# A minibinder against the putative esterase MT1895

The target is the putative esterase MT1895 from Rhodobacterales, possibly a single domain of the full protein. All structures and binding effects described here are computed, and none is measured.

Target sequence: MTDQAPALDAQQTATGFNLAQGFEATEWTPGQARGRVTIRPEHLNSQGIVHGGVYCAFLDFASGLCGTCPDETDTPDRCMTLSLTTNFLAPATGGTLTVTAQRTGGGRSIYYAEARITDETGRTLATSLGTFKYIRARD

Starting binder, 69 residues: SPDEEARAIFEEVVARMKKMDQADRQRLVQRLVQTQDRGMVYRVYKLAHASGDPVAQELARIILSLLAQ

The predicted pose of the binder on its target:
Amino acid sequence: MTDQAPALDAQQTATGFNLAQGFEATEWTPGQARGRVTIRPEHLNSQGIVHGGVYCAFLDFASGLCGTCPDETDTPDRCMTLSLTTNFLAPATGGTLTVTAQRTGGGRSIYYAEARITDETGRTLATSLGTFKYIRARD
Amino acid sequence: SPDEEARAIFEEVVARMKKMDQADRQRLVQRLVQTQDRGMVYRVYKLAHASGDPVAQELARIILSLLAQ
């Protein structure tokens, strides 16, 4: 992909998606993230269950956070998703969903994360394994 | 110092948020994240996260949602 140092500030336009979905982070520590979302009608597909794309976005949200919390520095890293493999285990129709993610490995350039979505009873709705690339300023 | 600057920003942003609805709060915090260096944003987040003020807690949540990209 060509480097997108484009005239338009893509960072400015990309920052609204998580807020628009109502994704909220509730825990962020080195290697760990937790979030929540309260399901709204626009999250549902035509069958009245949460759209699979919403599950993917929610898993990606926590997975992208869990590897970027500073441990030995004072500046959060940026990252981009390279892959996100998702298993859809159970439907949801409403309520508040929780996502948890943990960094499971990696190095200076790439990290791996696993994540899961649970409902209010603790039932697992979806899981993911993903690979993320750290984005850092060049010297 | 960066810590003194972060506290000033934190206090000013929380004070302004108390006079705003949710949509305006999100736009204000989005501007903060877009205009401050990422280290400063993180310092403000830590102050907000540690605060017992409900508006400061909202600030912390919005910052994290924006940092997730």
């Amino acid at each position: 992909m060509t480097d997108q140092a484009p005239a338009l500030d893509a960072q400015q336009t990309a920052t609204g998606f998580n807020l628009a979905q109502g994704f909220e982070a509730t825990e962020w520590t080195p290697g760990q993230a937790r979030g929540r979302v309260t399901i709204r009608p626009e999250h549902l597909n035509s069958q009245g269950i949460v759209h699979g794309g919403v599950y993917c976005a929610f898993l990606d949200f926590a997975s992208g956070l869990c590897g970027t919390c500073p441990d030995e520095t004072d500046t959060p890293d940026r990252c981009m998703t390279l892959s996100l493999t998702t298993n859809f285990l159970a439907p949801a129709t409403g309520g508040t969903l929780t996502v948890t993610a943990q960094r499971t490995g990696g190095g200076r350039s790439i990290y791996y994360a696993e994540a899961r979505i649970t409902d209010e009873t603790g039932r697992t709705l979806a899981t993911s394994l993903g690979t993320f690339k750290y984005i850092r300023a060049r010297d | 110092s960066p810590d003194e600057e972060a506290r000033a920003i934190f206090e000013e942003v929380v004070a302004r948020m108390k006079k705003m609805d949710q949509a305006d709060r999100q736009r204000l915090v989005q501007r903060l994240v877009q205009t401050q260096d990422r280290g400063m944003v993180y310092r403000v987040y830590k102050l907000a996260h540690a605060s017992g003020d409900p508006v400061a807690q909202e600030l912390a949540r919005i910052i994290l949602s924006l940092l997730a990209q």

The target's site combines helical residues (N18, L19, F61, L65), strand residues (E24, A25, W28, R78, C79) and loops around T15 and from P70 to D77. The binder meets it with helices 2, 3 and 4 and a short C-terminal tail. Each step makes one or more changes to the incumbent, the best design so far, and is judged against it.

## Helix 4 and the target's L19 and W28

Step 1. The predicted verdict on R61Y, S65D, L66F and L67M is greatly reduced binding. In the incumbent, R61 rests on target E24, S65 hydrogen-bonds to target N18 and F23, and L66 and L67 lie against target L19 and W28 respectively. The variant has no reliable placement. A charge at binder position 65, beside the greasy target L19, may be costly, but the changes cannot be separated.

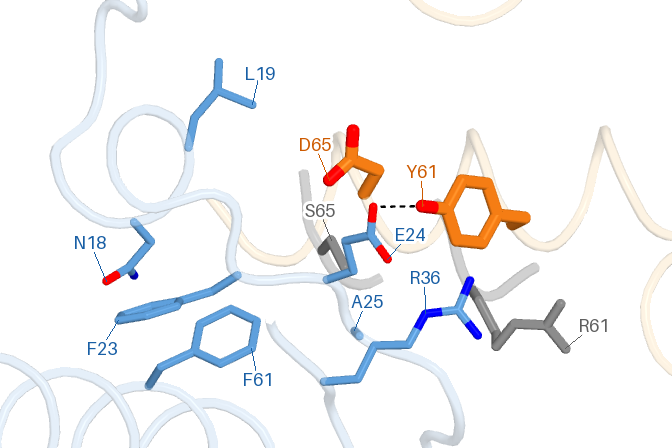
S65D and R61Y near target N18, L19, F23 and E24, with old side chains gray, new ones orange and target residues blue. These views use one predicted model apiece and draw its polar contacts as dashes; some don't hold up in repeat predictions, and the text doesn't count them.

Step 2. With I62T and L64V, binding drops sharply, per model. Binder I62 covers target L19, while L64 sits on target A25 and W28. Both replacements are smaller, and threonine adds a hydroxyl at a nonpolar contact. No dependable complex emerges to show which matters.

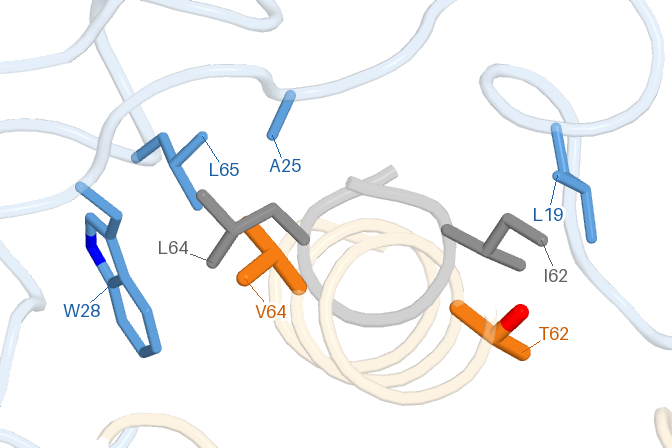
L64V and I62T beside target L19, A25, W28 and L65.

Step 3. Provided Y45E and L64F are present, the binder's hold is expected to loosen greatly. Binder Y45 and L64 both lean on target W28. Glutamate removes an aromatic partner and phenylalanine may crowd the indole ring, though the variant's position is too uncertain to confirm either idea.

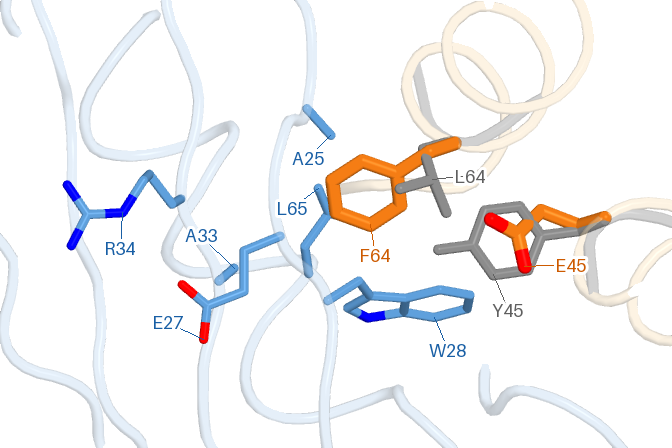
L64F and Y45E laid onto the incumbent's pose, near target A25 and W28.

Step 4. Predicted affinity for L64K with L66Q is severely compromised. These leucines cover target A25, W28 and L19, and the variant finds no convincing fit. Charged and polar side chains are probably poor substitutes on such nonpolar surfaces.

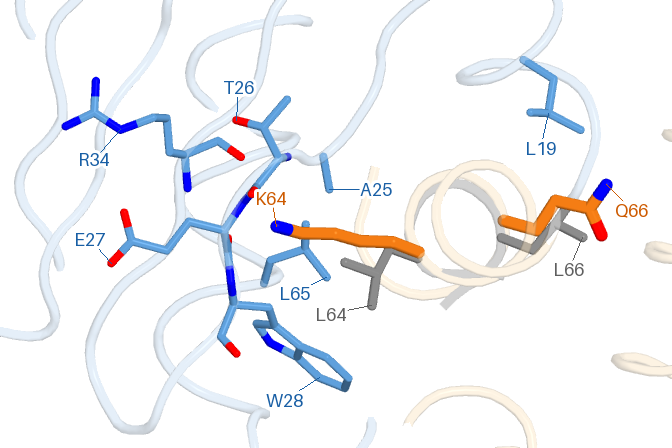
L64K and L66Q laid onto the incumbent's pose, near target L19, A25 and W28.

## Helix 3 and the target's P76 loop

Step 5. In the Q30E, R38K variant, modelled recognition of the target is far poorer. Binder Q30, on helix 2, touches target T15. Binder R38 lies along target T75, P76 and R78 and hydrogen-bonds to the backbone of target P76 and D77. The variant's own contacts cannot be established.

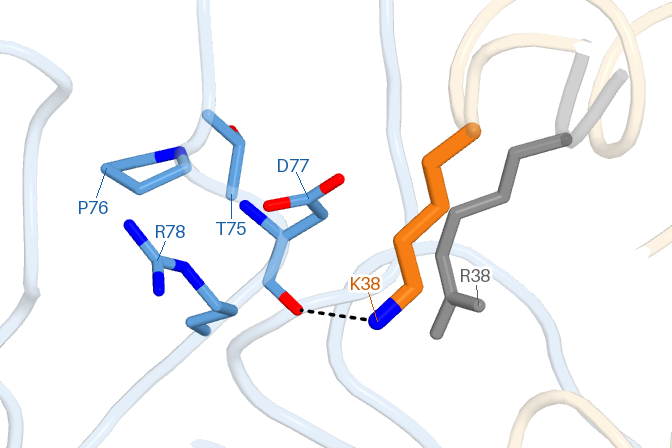
R38K beside target T75, P76, D77 and R78.

Step 6. The computed verdict on R38K alone is reduced binding, again without a trustworthy pose. Lysine keeps the charge but lacks the flat guanidinium group that can bridge neighboring backbone carbonyls. That geometry seems to outweigh the nearby positive charge of target R78. The larger loss in step 5 suggests that Q30E adds a cost of its own.

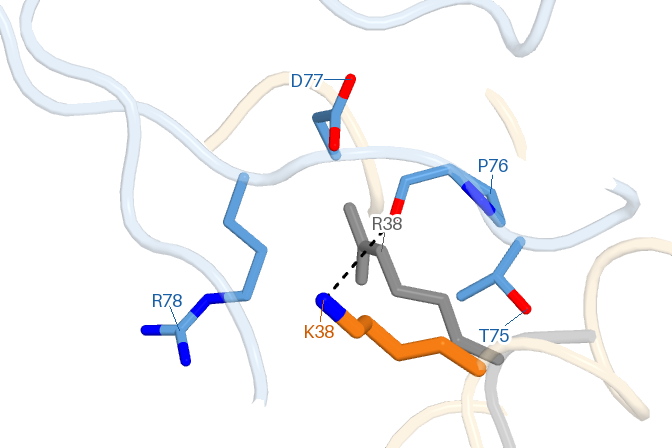
R38K as a single change, with target T75, P76, D77 and R78.

Step 7. With Y42L and L64Y, binding falls steeply, per model. The ring of binder Y42 spans target W28, P70, D74 and P76, and leucine probably covers less of that surface. Tyrosine also adds bulk where L64 meets target A25 and W28. No clear binding mode remains to separate the effects.

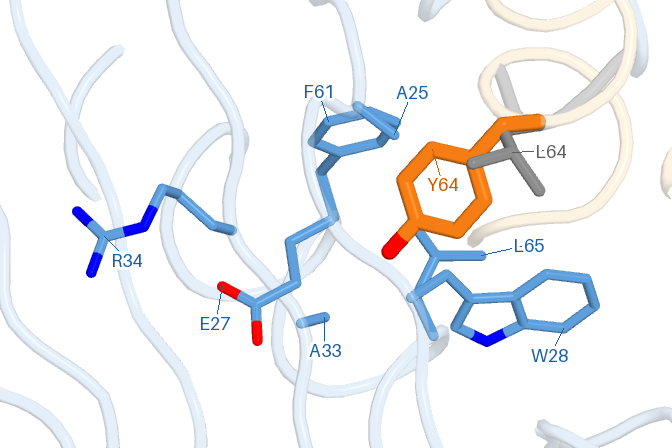
L64Y laid onto the incumbent's pose, near target A25, W28 and L65.

Step 8. Provided Y42S and Q69M are present, the predicted hold loosens greatly, and the placement becomes uncertain. Binder Q69 only grazes target N18, R78 and C79, whereas Y42 makes broad contact. Losing the ring is the likelier cause, although it is not tested alone here. The starting design is still the incumbent.

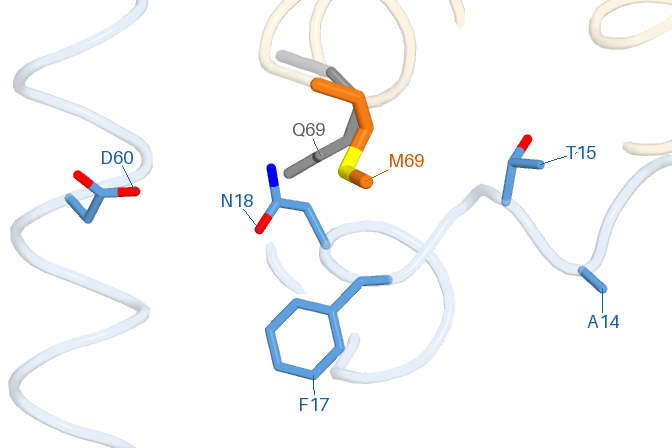
Q69M near target T15, F17, N18 and D60.

## Helix 4, the tail and the target's N18

Step 9. Predicted affinity for L64V with S65V is improved. Binder V64 keeps the contacts with target A25 and W28 and adds target L65. Binder V65 gives up serine's hydrogen bonds and nestles against target N18, L19, E24 and F61. Elsewhere, Q69 gains a hydrogen bond to the backbone of target L19, and R38 stops leaning on target P76.

Closer nonpolar packing plausibly explains the gain, though neither valine can take sole credit. L64V also appears in step 2, so its effect may depend on its neighbors, or I62T may be the problem there. Both valines enter the incumbent.

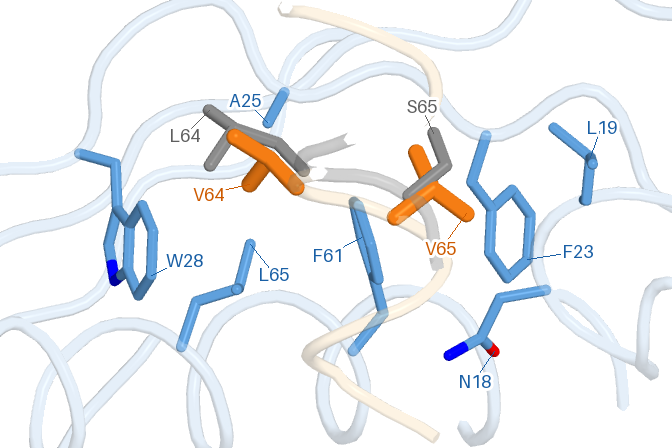
S65V and L64V among target N18, L19, A25, W28, F61 and L65.

Step 10. In the R61D variant, computed recognition is far poorer, with no reliable pose. By now binder R61 has no steady packing partner and sits near the like-charged target R36, so its contacts do not explain the loss. Aspartate might repel target E24 or weaken helix 4. Arginine stays.

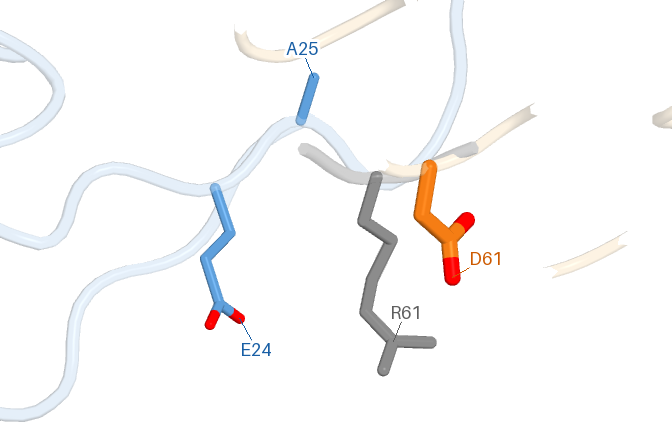
R61D near target E24 and A25.

Step 11. The predicted verdict on Q26E, R31E, H49K and Q69N is improved binding. Binder position 26 still touches target L19, and positions 31 and 49 have no lasting target contact before or after. Binder Q69 hydrogen-bonds to the target backbone at T15, F17, N18 and L19. The shorter N69 keeps a backbone hydrogen bond with target N18, rests on target C79 and bonds to target T81. This reseating may help, as may the altered surface charges. All four changes are carried forward.

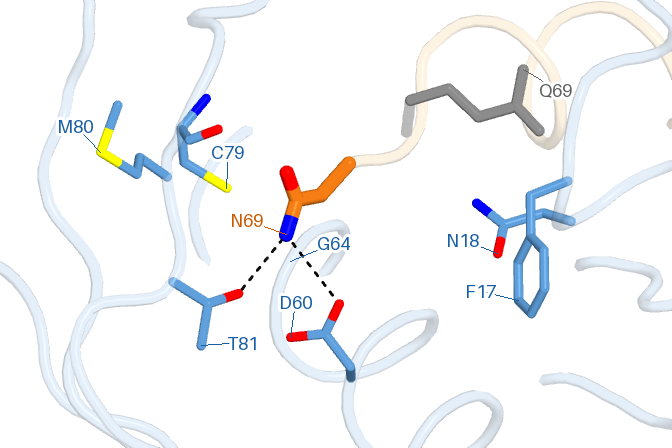
Q69N near target N18, C79 and T81.

Step 12. With L66M and A68R, binding drops sharply, per model. Binder L66 covers target L19, and A68 tucks against target F61 and L65. The variant cannot be placed with confidence. A long, charged arginine probably fits that nonpolar spot badly, though methionine may contribute.

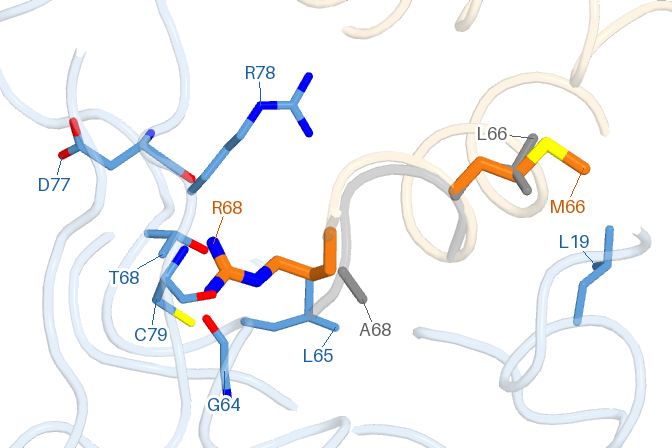
A68R and L66M laid onto the incumbent's pose, near target L19, L65 and R78.

## Around the target's T15, P70 and F61

Step 13. Provided Q30M and Y42W are present, the binder's grip is expected to hold about level. Binder M30 still touches target T15, and W42 meets the same target residues as tyrosine: W28, P70, D74 and P76. Another large aromatic ring appears acceptable here. The incumbent is retained.

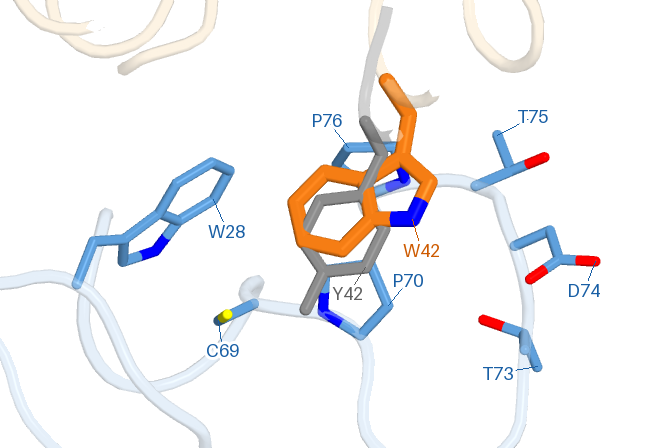
Y42W among target W28, P70, D74 and P76.

Step 14. Predicted affinity for L66F with A68L is severely compromised, and no credible pose results. Both changes stay nonpolar but add bulk, at target L19 and at target F61 and L65 respectively. Together with step 12, this hints that the tail has little spare room, although both steps also replace binder L66.

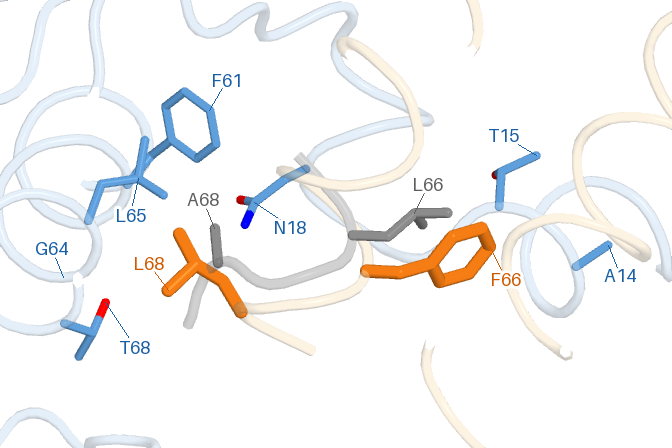
A68L and L66F near target N18, F61 and L65.

Step 15. In the A68G, N69D variant, modelled recognition is poorer. Binder G68 loses alanine's packing on target F61 and L65 and only skims target N18 and L65. Binder D69 hydrogen-bonds to target N18 but leaves target C79 and T81, while V65 loses target E24. The tail seems less well anchored, and either change could be responsible.

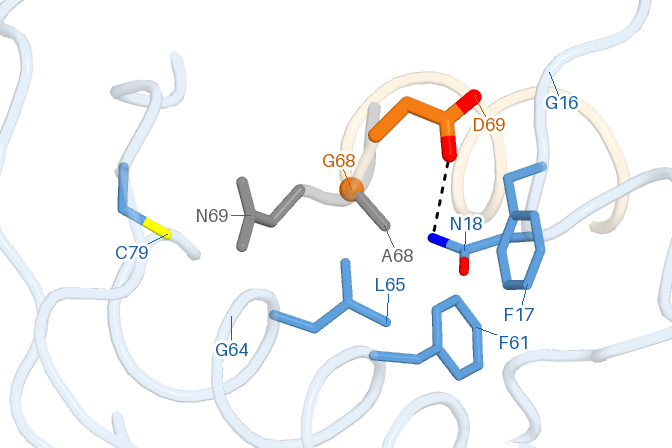
N69D and A68G near target N18, F61, L65 and C79.

Step 16. The computed verdict on Y42H is greatly reduced binding. Histidine keeps target P70 but loses target W28, D74 and P76. Binder R38 shifts toward target D77, giving up target T75 and R78 and its hydrogen bond to target P76. New contacts from binder Y45 and K46 to target P70 do not compensate. This single change suggests that position 42 needs a large ring, both for its own packing and to keep R38 seated.

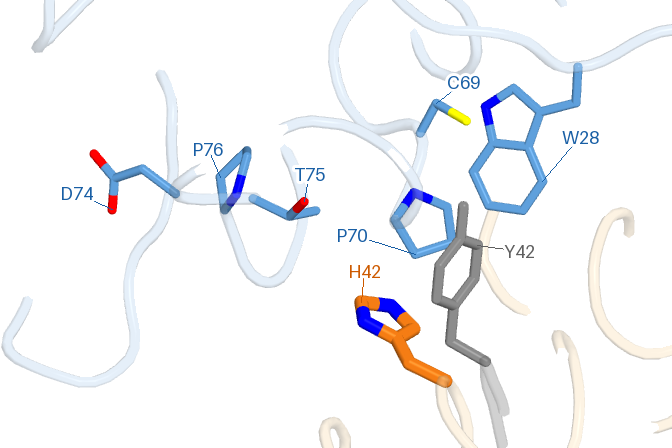
Y42H beside target W28, P70, D74 and P76.

Step 17. With Q30A, binding rises, per model. Alanine still touches target T15, and binder Q34 gains a hydrogen bond to the backbone of target A14. The small side chain may let helix 2 settle closer to this loop, and alanine also favors helix formation. A30 joins the incumbent.

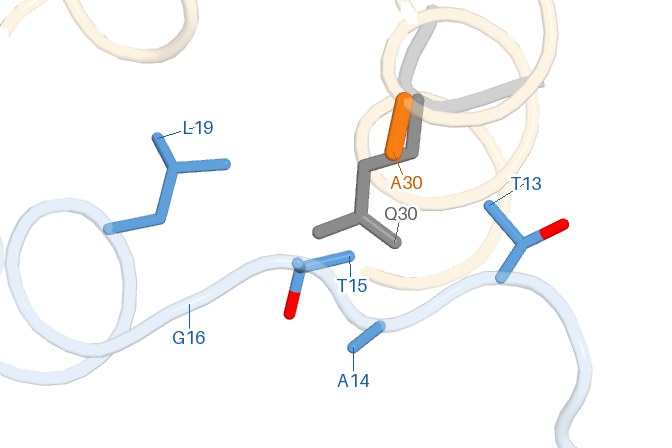
Q30A beside target A14, T15 and L19.

Step 18. Provided Y42K, I62M, L66A and L67F are present, the predicted hold loosens greatly. The changes remove the ring facing target P70 and P76, alter binder I62 and L66 on target L19, and enlarge L67 at target W28. The variant has no dependable placement. Y42K fits the earlier pattern at that position but cannot be singled out.

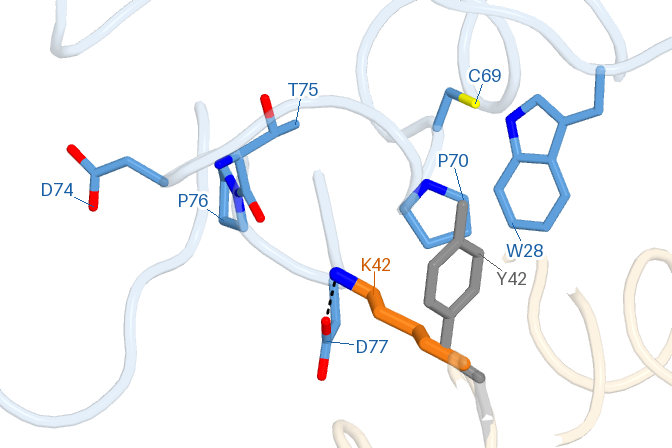
Y42K near target W28, P70, D74 and P76.

Step 19. Predicted affinity for A30L with I62M is compromised. Binder L30 still meets target T15, but the bond from Q34 to target A14 disappears, and M62 loses isoleucine's contact with target L19. Either loss could account for the decline, and the incumbent stands.

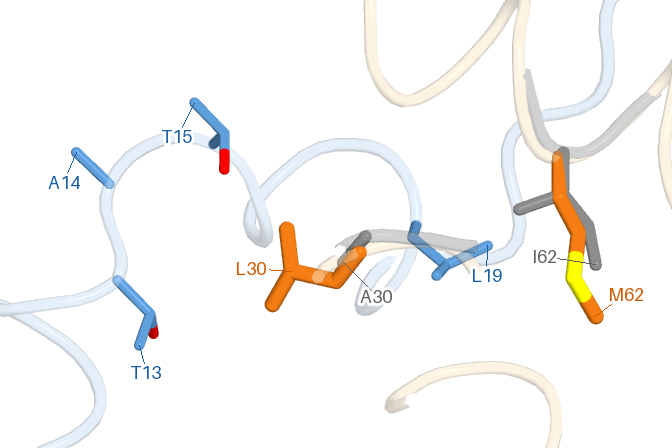
A30L and I62M near target A14, T15 and L19.

## What this target wants from a binder

The best design is the incumbent from step 17, carrying Q26E, Q30A, R31E, H49K, L64V, S65V and Q69N. It is predicted to bind far better than the start, with a confidently modelled interface.

Final binder: SPDEEARAIFEEVVARMKKMDQADRERLVAELVQTQDRGMVYRVYKLAKASGDPVAQELARIIVVLLAN

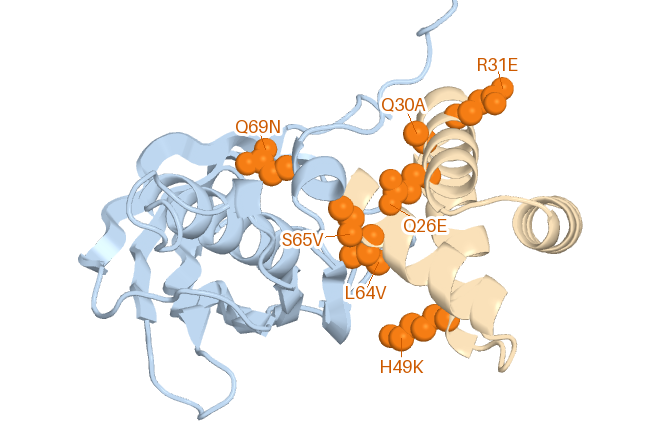
The final complex, with the target pale blue, the binder pale orange and side chains that differ from the start as orange spheres.

The predictions favor compact nonpolar side chains on helix 4 and the tail. Binder I62, V65 and L66 surround target L19, V64 and L67 meet target W28, and A68 fits against target F61 and L65. Binder N69 ends the chain against target N18 and C79.

On helix 3, they favor arginine at 38 for the backbone of target P76 and D77, and a large aromatic at 42, tyrosine or probably tryptophan. Binder Y45 adds packing on target W28, and R43 forms a salt bridge with target D74, though neither is varied alone. On helix 2, alanine at 30 is favored, with Q34 reaching the backbone of target A14.

The clearest things to avoid are lysine at binder position 38, histidine at 42 and aspartate at 61, each predicted to weaken binding by itself. Combined changes also argue, less directly, against non-aromatic residues at 42, bulk or charge at 64 and 68, and replacing I62 or L66.